# A nanobody against a Parachlamydiaceae DUF952 protein

The target was a DUF952 domain-containing protein from Parachlamydiaceae. Its binding site consisted of one face of a helix, together with neighbouring strands and loops.

Target sequence: MREESACPAYLYKIVSPESWGESLLRNQFVPSAPDTDFIHLATAAQLPQIVQKFWSNQDHIILKLLSNKLTGRLVYEANPGGTNKYYHLYEGSIPLEAVVDITVHAISP

Starting nanobody (VHH): QVQLQESGGGSVQAGGSLTLSCAASGYTDGPVYRGWFRQAPGKENEGVAAISLNGGYKTYADSVKGRFTISRDNAKDTVYLRMNSLKPEDTAIYYCASYKIIGGRIVFIRYWGQGTQVTVSS

The predicted pose of the binder on its target:
Amino acid sequence: MREESACPAYLYKIVSPESWGESLLRNQFVPSAPDTDFIHLATAAQLPQIVQKFWSNQDHIILKLLSNKLTGRLVYEANPGGTNKYYHLYEGSIPLEAVVDITVHAISP
Amino acid sequence: QVQLQESGGGSVQAGGSLTLSCAASGYTDGPVYRGWFRQAPGKENEGVAAISLNGGYKTYADSVKGRFTISRDNAKDTVYLRMNSLKPEDTAIYYCASYKIIGGRIVFIRYWGQGTQVTVSS
């Protein structure tokens, strides 16, 4: 069965190194400022454009998440004011146990 | 396997300073954050400070901001917690932590040592 109507096994979240440090310190994911109403998640195919648009020339960390470990309600819909669809996580959280890999992008060594 | 060795605890009067050290060995996994946690008698474990792999990103609990400084010596694989302006409420056992990915999972805290006691008297 094609996965068009089903959630992908992996979803991704881009965070700053500072935010990720705070999440580790609190033993829980700390949402970023744009995640006020819901948490913005991406598929692997969407990452290059998100990085280019919002994270160019910034240190960032890409979290690879098991979608079946997320809590709350996943909705595949356009961002406000946009037409492209992204996964939004409502009324839920990203348990640290959902993170199965991270990729660190540092601008300077 | 990763091993953590804490040192530097002791007794000090309020307003004093101490520096804790945590040496690590055996890193075999991807990116690592290092941190300090503390537990006072009858209290839950509290995160105190964390530092990123490259030492450029530091995070502090609100209760210690401005008084505590976390730092890293990459050559020695050691992190430090410099604690200034100590208060009696800072009295606790301080634990070092290392955050690693094991088997495609983050293990939030891979290792606790025995901890090091910090006692601040008034």

All structures and binding outcomes here were predicted by computer, not measured. Residues are numbered sequentially along each chain, not by an antibody scheme.

In the starting model, Y33 of the nanobody's CDR1 lay against target W20, G21, L24 and I61 and hydrogen-bonded to the backbone of P17. CDR2 covered more of the helix, while CDR3 reached target V99, D101 and I102. Every edit was made in the nanobody, and each variant was compared with the baseline, the best design up to that point.

## The helix face and the CDR3 tip

Variant 1, Y33->F/T59->R, was predicted to bind more weakly. Phenylalanine lacks the hydroxyl that bonded to target P17, and arginine put a long, charged chain where T59 of CDR2 had fitted against target G21, E22 and L25. No reliable pose emerged, and either edit could have been responsible.

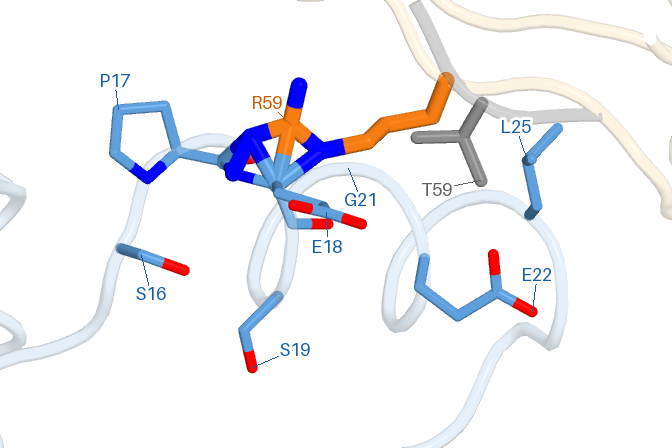
T59->R beside target G21, E22 and L25, with the old side chain gray, the new one orange and target residues blue. Dashes in these pictures mark polar contacts in a single prediction; some don't hold up in repeat predictions, and the text doesn't count them.

Variant 2, Y33->R/G104->R, was expected to be a weaker binder. It replaced the aromatic ring on the helix with a charge and enlarged a CDR3 glycine that had grazed target V99 and V100. Both surfaces are largely nonpolar and may have suited arginine poorly, though the new contacts were uncertain.

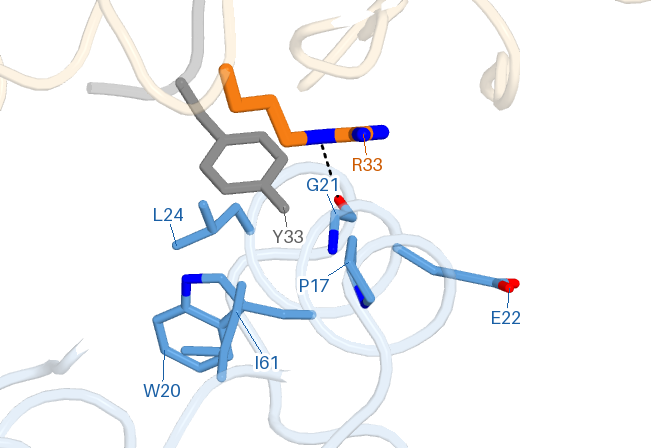
Y33->R among target P17, W20, G21, L24 and I61.

With G104->E/R105->Y, variant 3 was predicted to bind about as well as the baseline, which was retained. The original residues at this CDR3 tip had only brushed target E97, V99 and V100, so there may have been little to lose. The variant could not be placed with confidence.

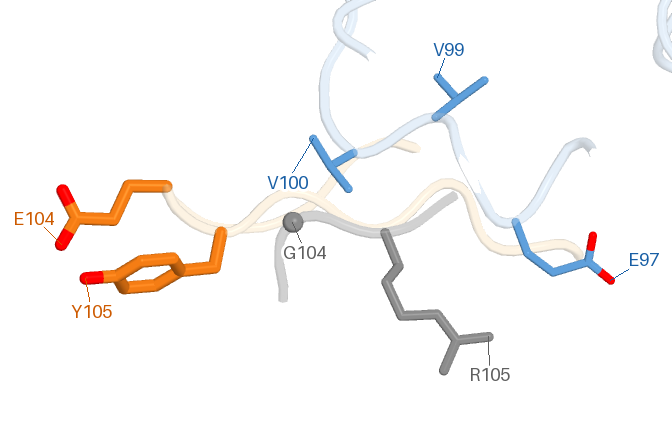
G104->E/R105->Y, laid onto the baseline pose near target E97, V99 and V100.

## Around target P17 and L24

Variant 4, S52->I/Y99->W, was predicted to bind more tightly. In CDR2, S52 had made no lasting contact, whereas isoleucine rested against target P17. In CDR3, tryptophan kept the contact that tyrosine had made with target L24. Better nonpolar coverage of the helix was a plausible cause, although the two contributions were not separated. Both edits entered the baseline.

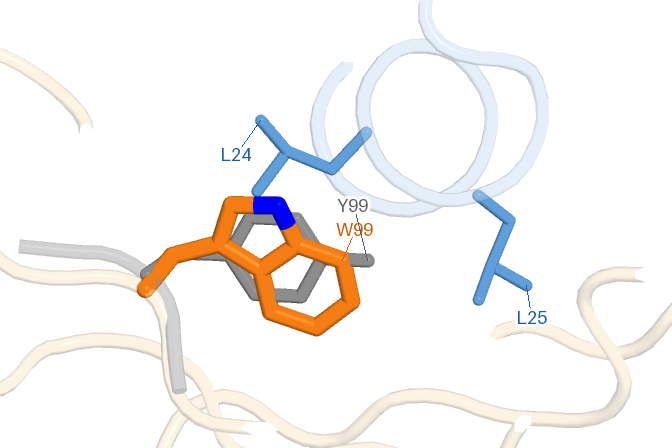
Y99->W beside target L24 and L25.

Predicted binding was worse for variant 5, Y33->M/I52->T. In the baseline, Y33 covered target W20, G21 and L24, and I52 met P17. The new arrangement was unresolved, but flexible methionine and smaller, more polar threonine may have covered these surfaces less well.

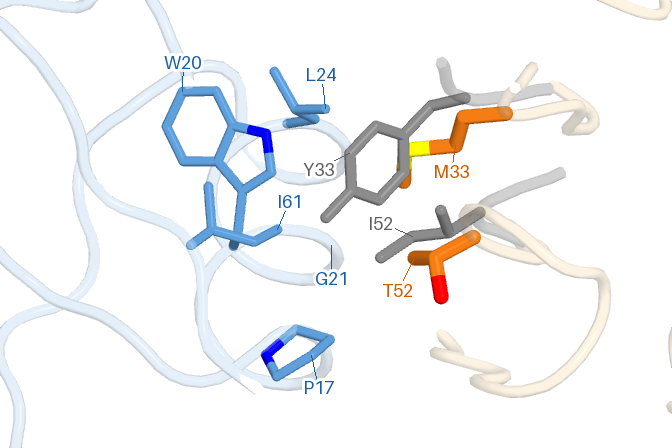
Y33->M/I52->T near target P17, W20, G21 and L24.

Variant 6, I52->N/Y57->L, was expected to be a weaker binder. Both original CDR2 residues had touched target P17, and Y57 had also hydrogen-bonded to target D59. Leucine cannot make that side-chain bond, and asparagine offers proline little nonpolar surface. There was no dependable pose to show which mattered.

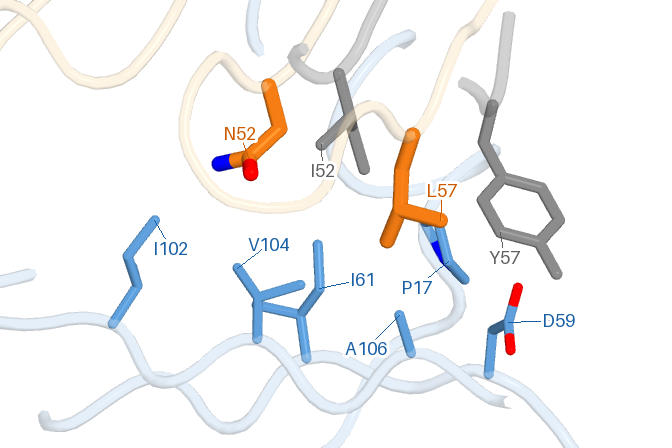
I52->N/Y57->L near target P17, D59, I61 and V104.

Variant 7 carried I52->K alone and was predicted to bind far more weakly. Although its pose was uncertain, the loss could be assigned to position 52. The likely cost was placing a charge where a branched hydrocarbon had met target P17.

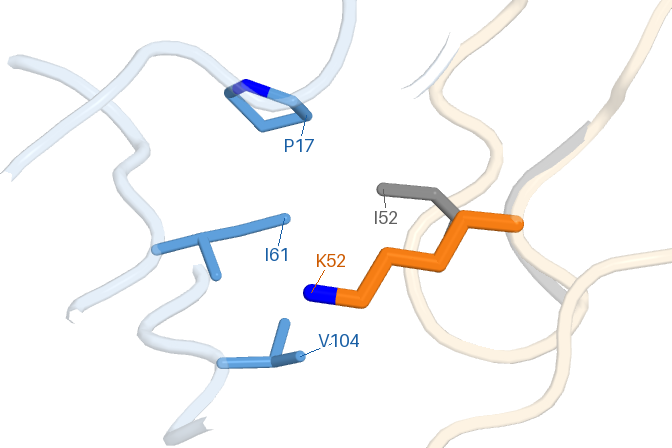
I52->K, laid onto the baseline pose beside target P17, I61 and V104.

Variant 8 carried Y57->S alone and was predicted to bind better. Serine still touched target P17, but hydrogen-bonded to E18 instead of D59. Nanobody I52 and N54 also gained contact with target V104, suggesting that the smaller residue let CDR2 settle closer to the strand. S57 joined I52 and W99 in the baseline.

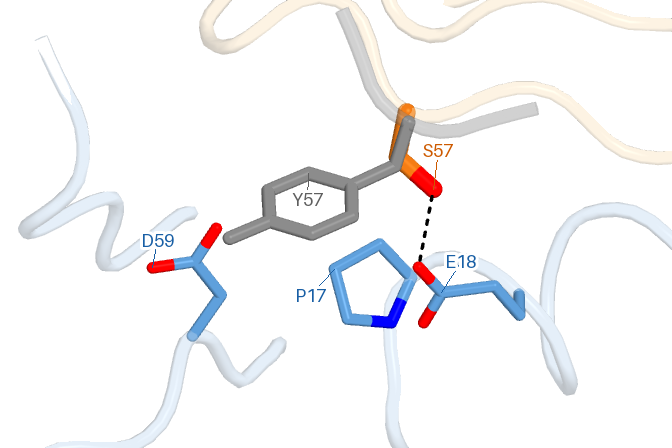
Y57->S with target P17, E18 and D59.

## The middle of the helix and the flanking loops

Variant 9, Y33->R, was expected to be a much weaker binder. Tyrosine had bonded to the backbone of target P17 while lying against W20, G21, L24 and I61. Arginine could not be positioned reliably. It can donate hydrogen bonds, but probably could not replace a neutral ring on this nonpolar patch.

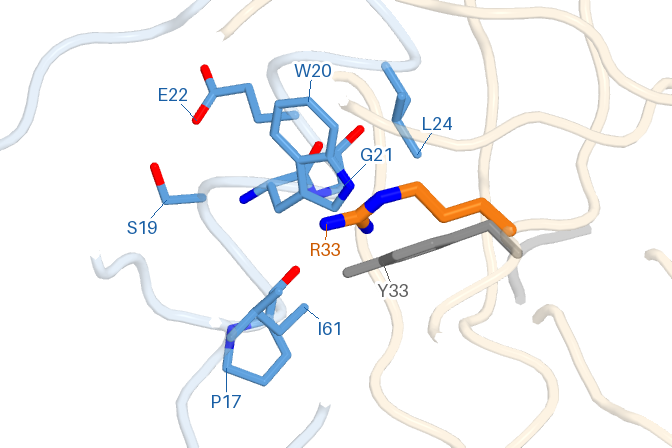
Y33->R, laid onto the baseline pose among target P17, W20, G21, L24 and I61.

For variant 10, G55->S/F108->V, predicted binding was far worse. G55 in CDR2 had skimmed target A106, and F108 in CDR3 had lain against target W20, L24 and I102. Neither replacement held a steady contact. Nanobody V32 lost target I102, and I52 and N54 lost V104, although nanobody P31 gained it. Either edit might have disturbed the fit along the strand.

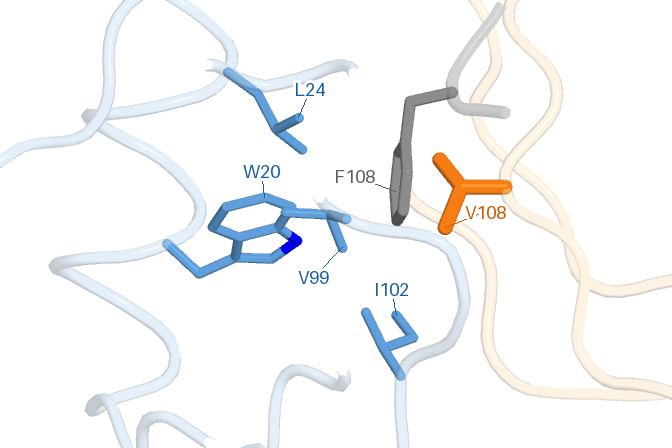
F108->V near target W20, L24, V99 and I102.

Variant 11, R105->N, left predicted binding essentially unchanged and was not carried forward. Arginine had only grazed target L66 and V100, and asparagine found no stable partner, as might be expected at the rim of an interface. Nanobody N54 lost contact with target V104 at no evident cost.

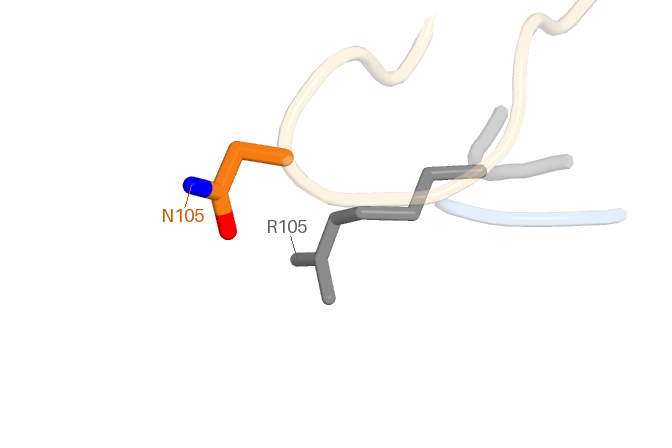
R105->N, with the baseline laid onto the variant's pose and no target residue close enough to draw.

Variant 12, T59->K/I106->Y, was predicted to bind much more weakly. T59 had hydrogen-bonded to the backbone of target E18 and fitted against G21, E22 and L25, while I106 in CDR3 had lightly touched target V99, V100 and I102. Lysine may have been too long for the helix face, but the pose was unresolved and the bulky tyrosine could also have contributed.

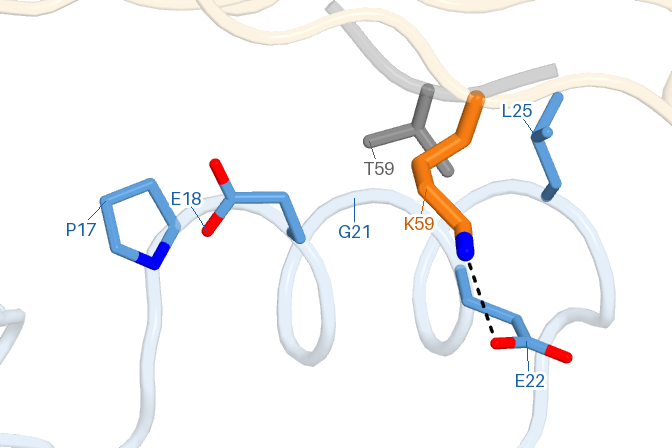
T59->K beside target E18, G21, E22 and L25.

With K58->Q/T59->L, variant 13 was predicted to bind worse. Position 58 gave up only a glancing contact with target E18. L59 touched target E18 and G21 but lost threonine's hydrogen bond and its contacts with E22 and L25. Nanobody V32, I52 and N54 also left the strand. These losses pointed toward position 59 without isolating it.

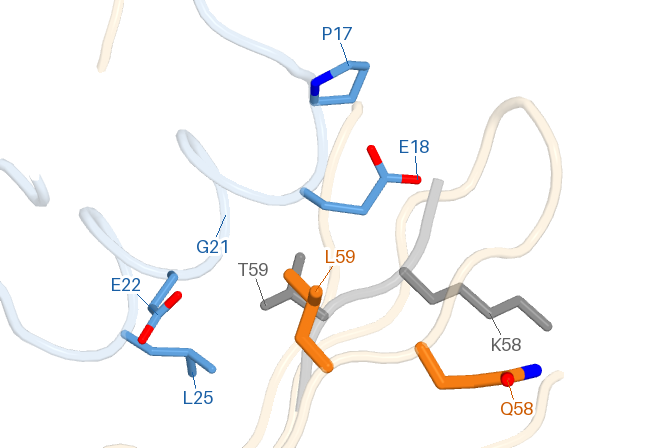
K58->Q/T59->L along target E18, G21, E22 and L25.

## The CDR2 turn and the target strand

Variant 14, N54->E/I101->L, was expected to be a stronger binder. Glutamate kept asparagine's contact with target V104 and extended to A106, whereas position 101 in CDR3 only brushed target D101 before and after. No salt bridge appeared, so the longer reach of E54 may have mattered more than its charge. The edits were not tested separately, and both entered the baseline.

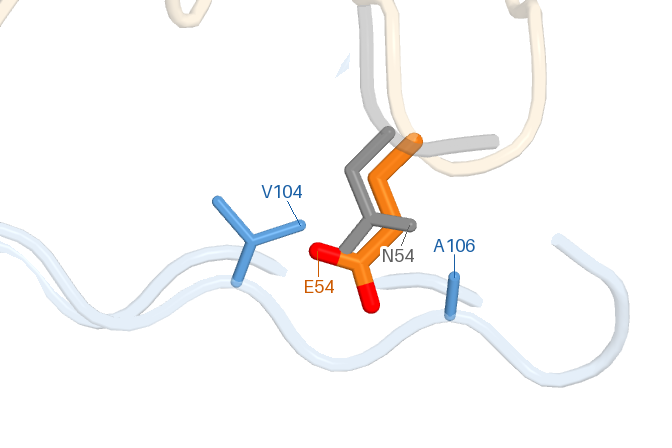
N54->E beside target V104 and A106.

Variant 15, G55->I/F108->L, was predicted to bind far worse. Glycine had skimmed target D59 and A106, whereas isoleucine pressed against P17, V104 and A106. L108 lost phenylalanine's contacts with target W20 and I102. The nanobody shifted: Y33 gave up its bond to target P17 and its contacts with G21 and I61, instead bonding to W20 and touching I102. New packing at the turn seemed to come at the expense of the central fit.

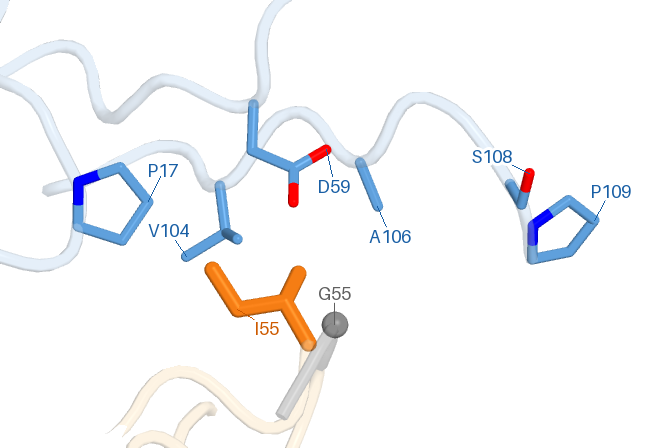
G55->I among target P17, D59, V104 and A106.

Predicted binding was also much weaker for variant 16, E54->F/G55->N. F54 kept target V104 and A106 and added P17 and D59, while N55 hydrogen-bonded to D59. However, nanobody I52 lost target I61 and V104. A bulkier turn may have lifted I52 out of place, outweighing the added contacts.

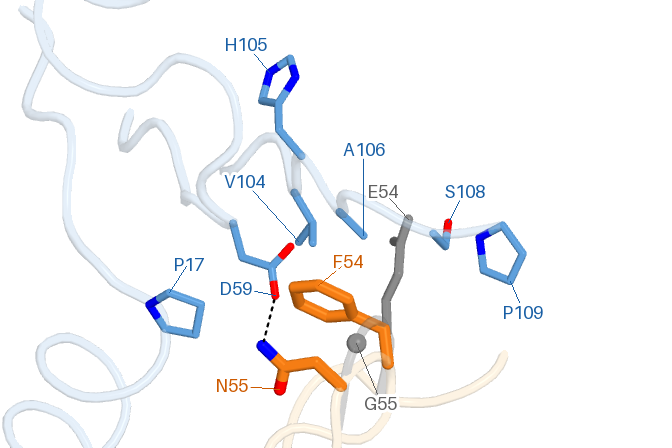
E54->F/G55->N near target P17, D59, V104 and A106.

## Around target W20 and I102

Variant 17, Y33->L/I106->R, was expected to be a far weaker binder. Leucine retained only target L24, losing W20, G21, I61 and tyrosine's bonds to the backbone of P17 and G21. Position 106 traded packing against target V100 and D101 for a salt bridge to D101. Nanobody I52 also lost target I61, and E54 lost A106. The new charge pair apparently could not offset these losses.

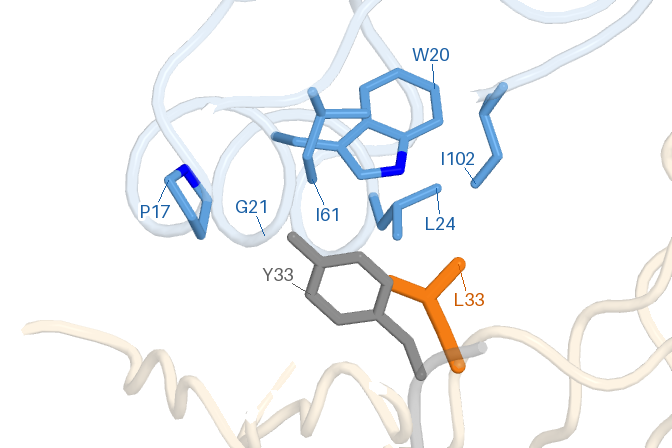
Y33->L among target P17, W20, G21, L24 and I61.

Variant 18, F108->L, was predicted to bind about as tightly as the baseline, which was kept. Contacts with target W20 and I102 disappeared, but nanobody G104 gained a backbone hydrogen bond with target D101. Nanobody R105 met target V100, though it also approached the like charge of K69. CDR3 seemed able to compensate, which implicated G55->I in the large loss of variant 15.

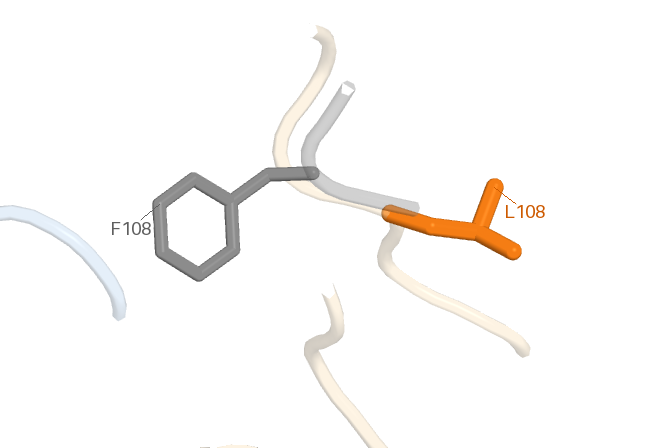
F108->L, with the baseline laid onto the variant's pose and no target residue close enough to draw.

Variant 19, G55->N/F108->L, was predicted to bind far more weakly. L108 kept target W20 but not I102, and N55 only grazed target V104 and A106. Nanobody I52 lost target I61 and V104, and E54 lost A106. Only G55->N distinguished this design from variant 18, suggesting that the turn needed glycine's small size or backbone freedom to seat its neighbours.

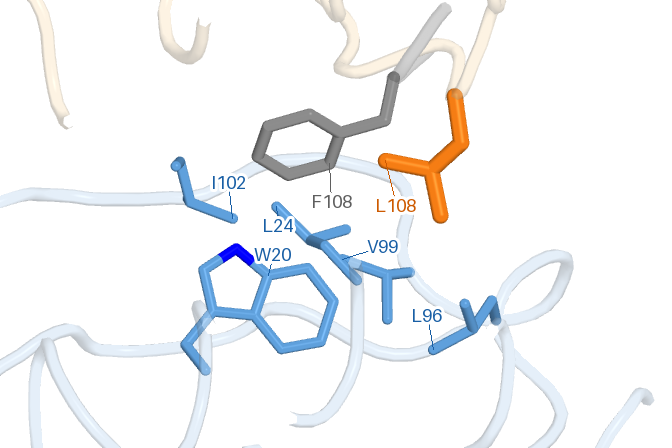
F108->L near target W20, L24, V99 and I102.

## The interface as a whole

The best design was variant 14, which carried S52->I/N54->E/Y57->S/Y99->W/I101->L relative to the start. It was predicted to bind far better than the starting nanobody, with moderate confidence in the modelled interface.

Final sequence: QVQLQESGGGSVQAGGSLTLSCAASGYTDGPVYRGWFRQAPGKENEGVAAIILEGGSKTYADSVKGRFTISRDNAKDTVYLRMNSLKPEDTAIYYCASWKLIGGRIVFIRYWGQGTQVTVSS

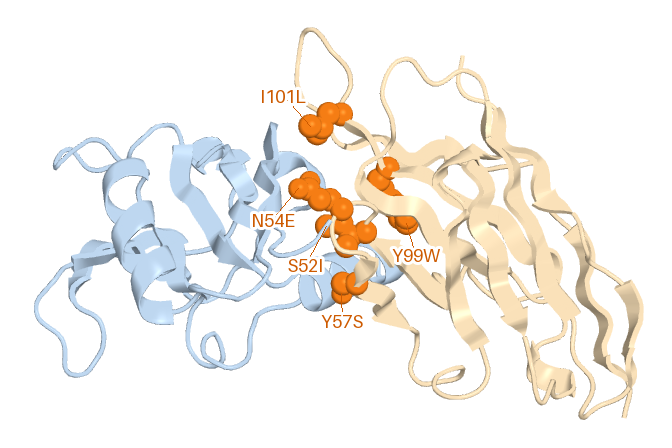
The final complex, with the target pale blue, the nanobody pale orange and side chains that differ from the start as orange spheres.

On the target helix, the predictions favored tyrosine at nanobody position 33, with a ring to cover W20, G21 and L24 and a hydroxyl to bond to the backbone. They also favored nonpolar isoleucine at 52, against target P17, I61 and V104, and small hydroxyl residues at 57 and 59, bonded to target E18. W99 on target L24 and E54 on target V104 and A106 belonged to the best design, although each arrived with a second edit.

Charged replacements at 33 or 52, long side chains at 59 and any replacement of G55 accompanied weaker predicted binding, sometimes despite new contacts. CDR3 was more forgiving, tolerating some changes at 104 and 105 and leucine at 108. Overall, the predictions favored a binder that kept Y33 seated on the helix and a compact, glycine-containing CDR2 turn close to the strand.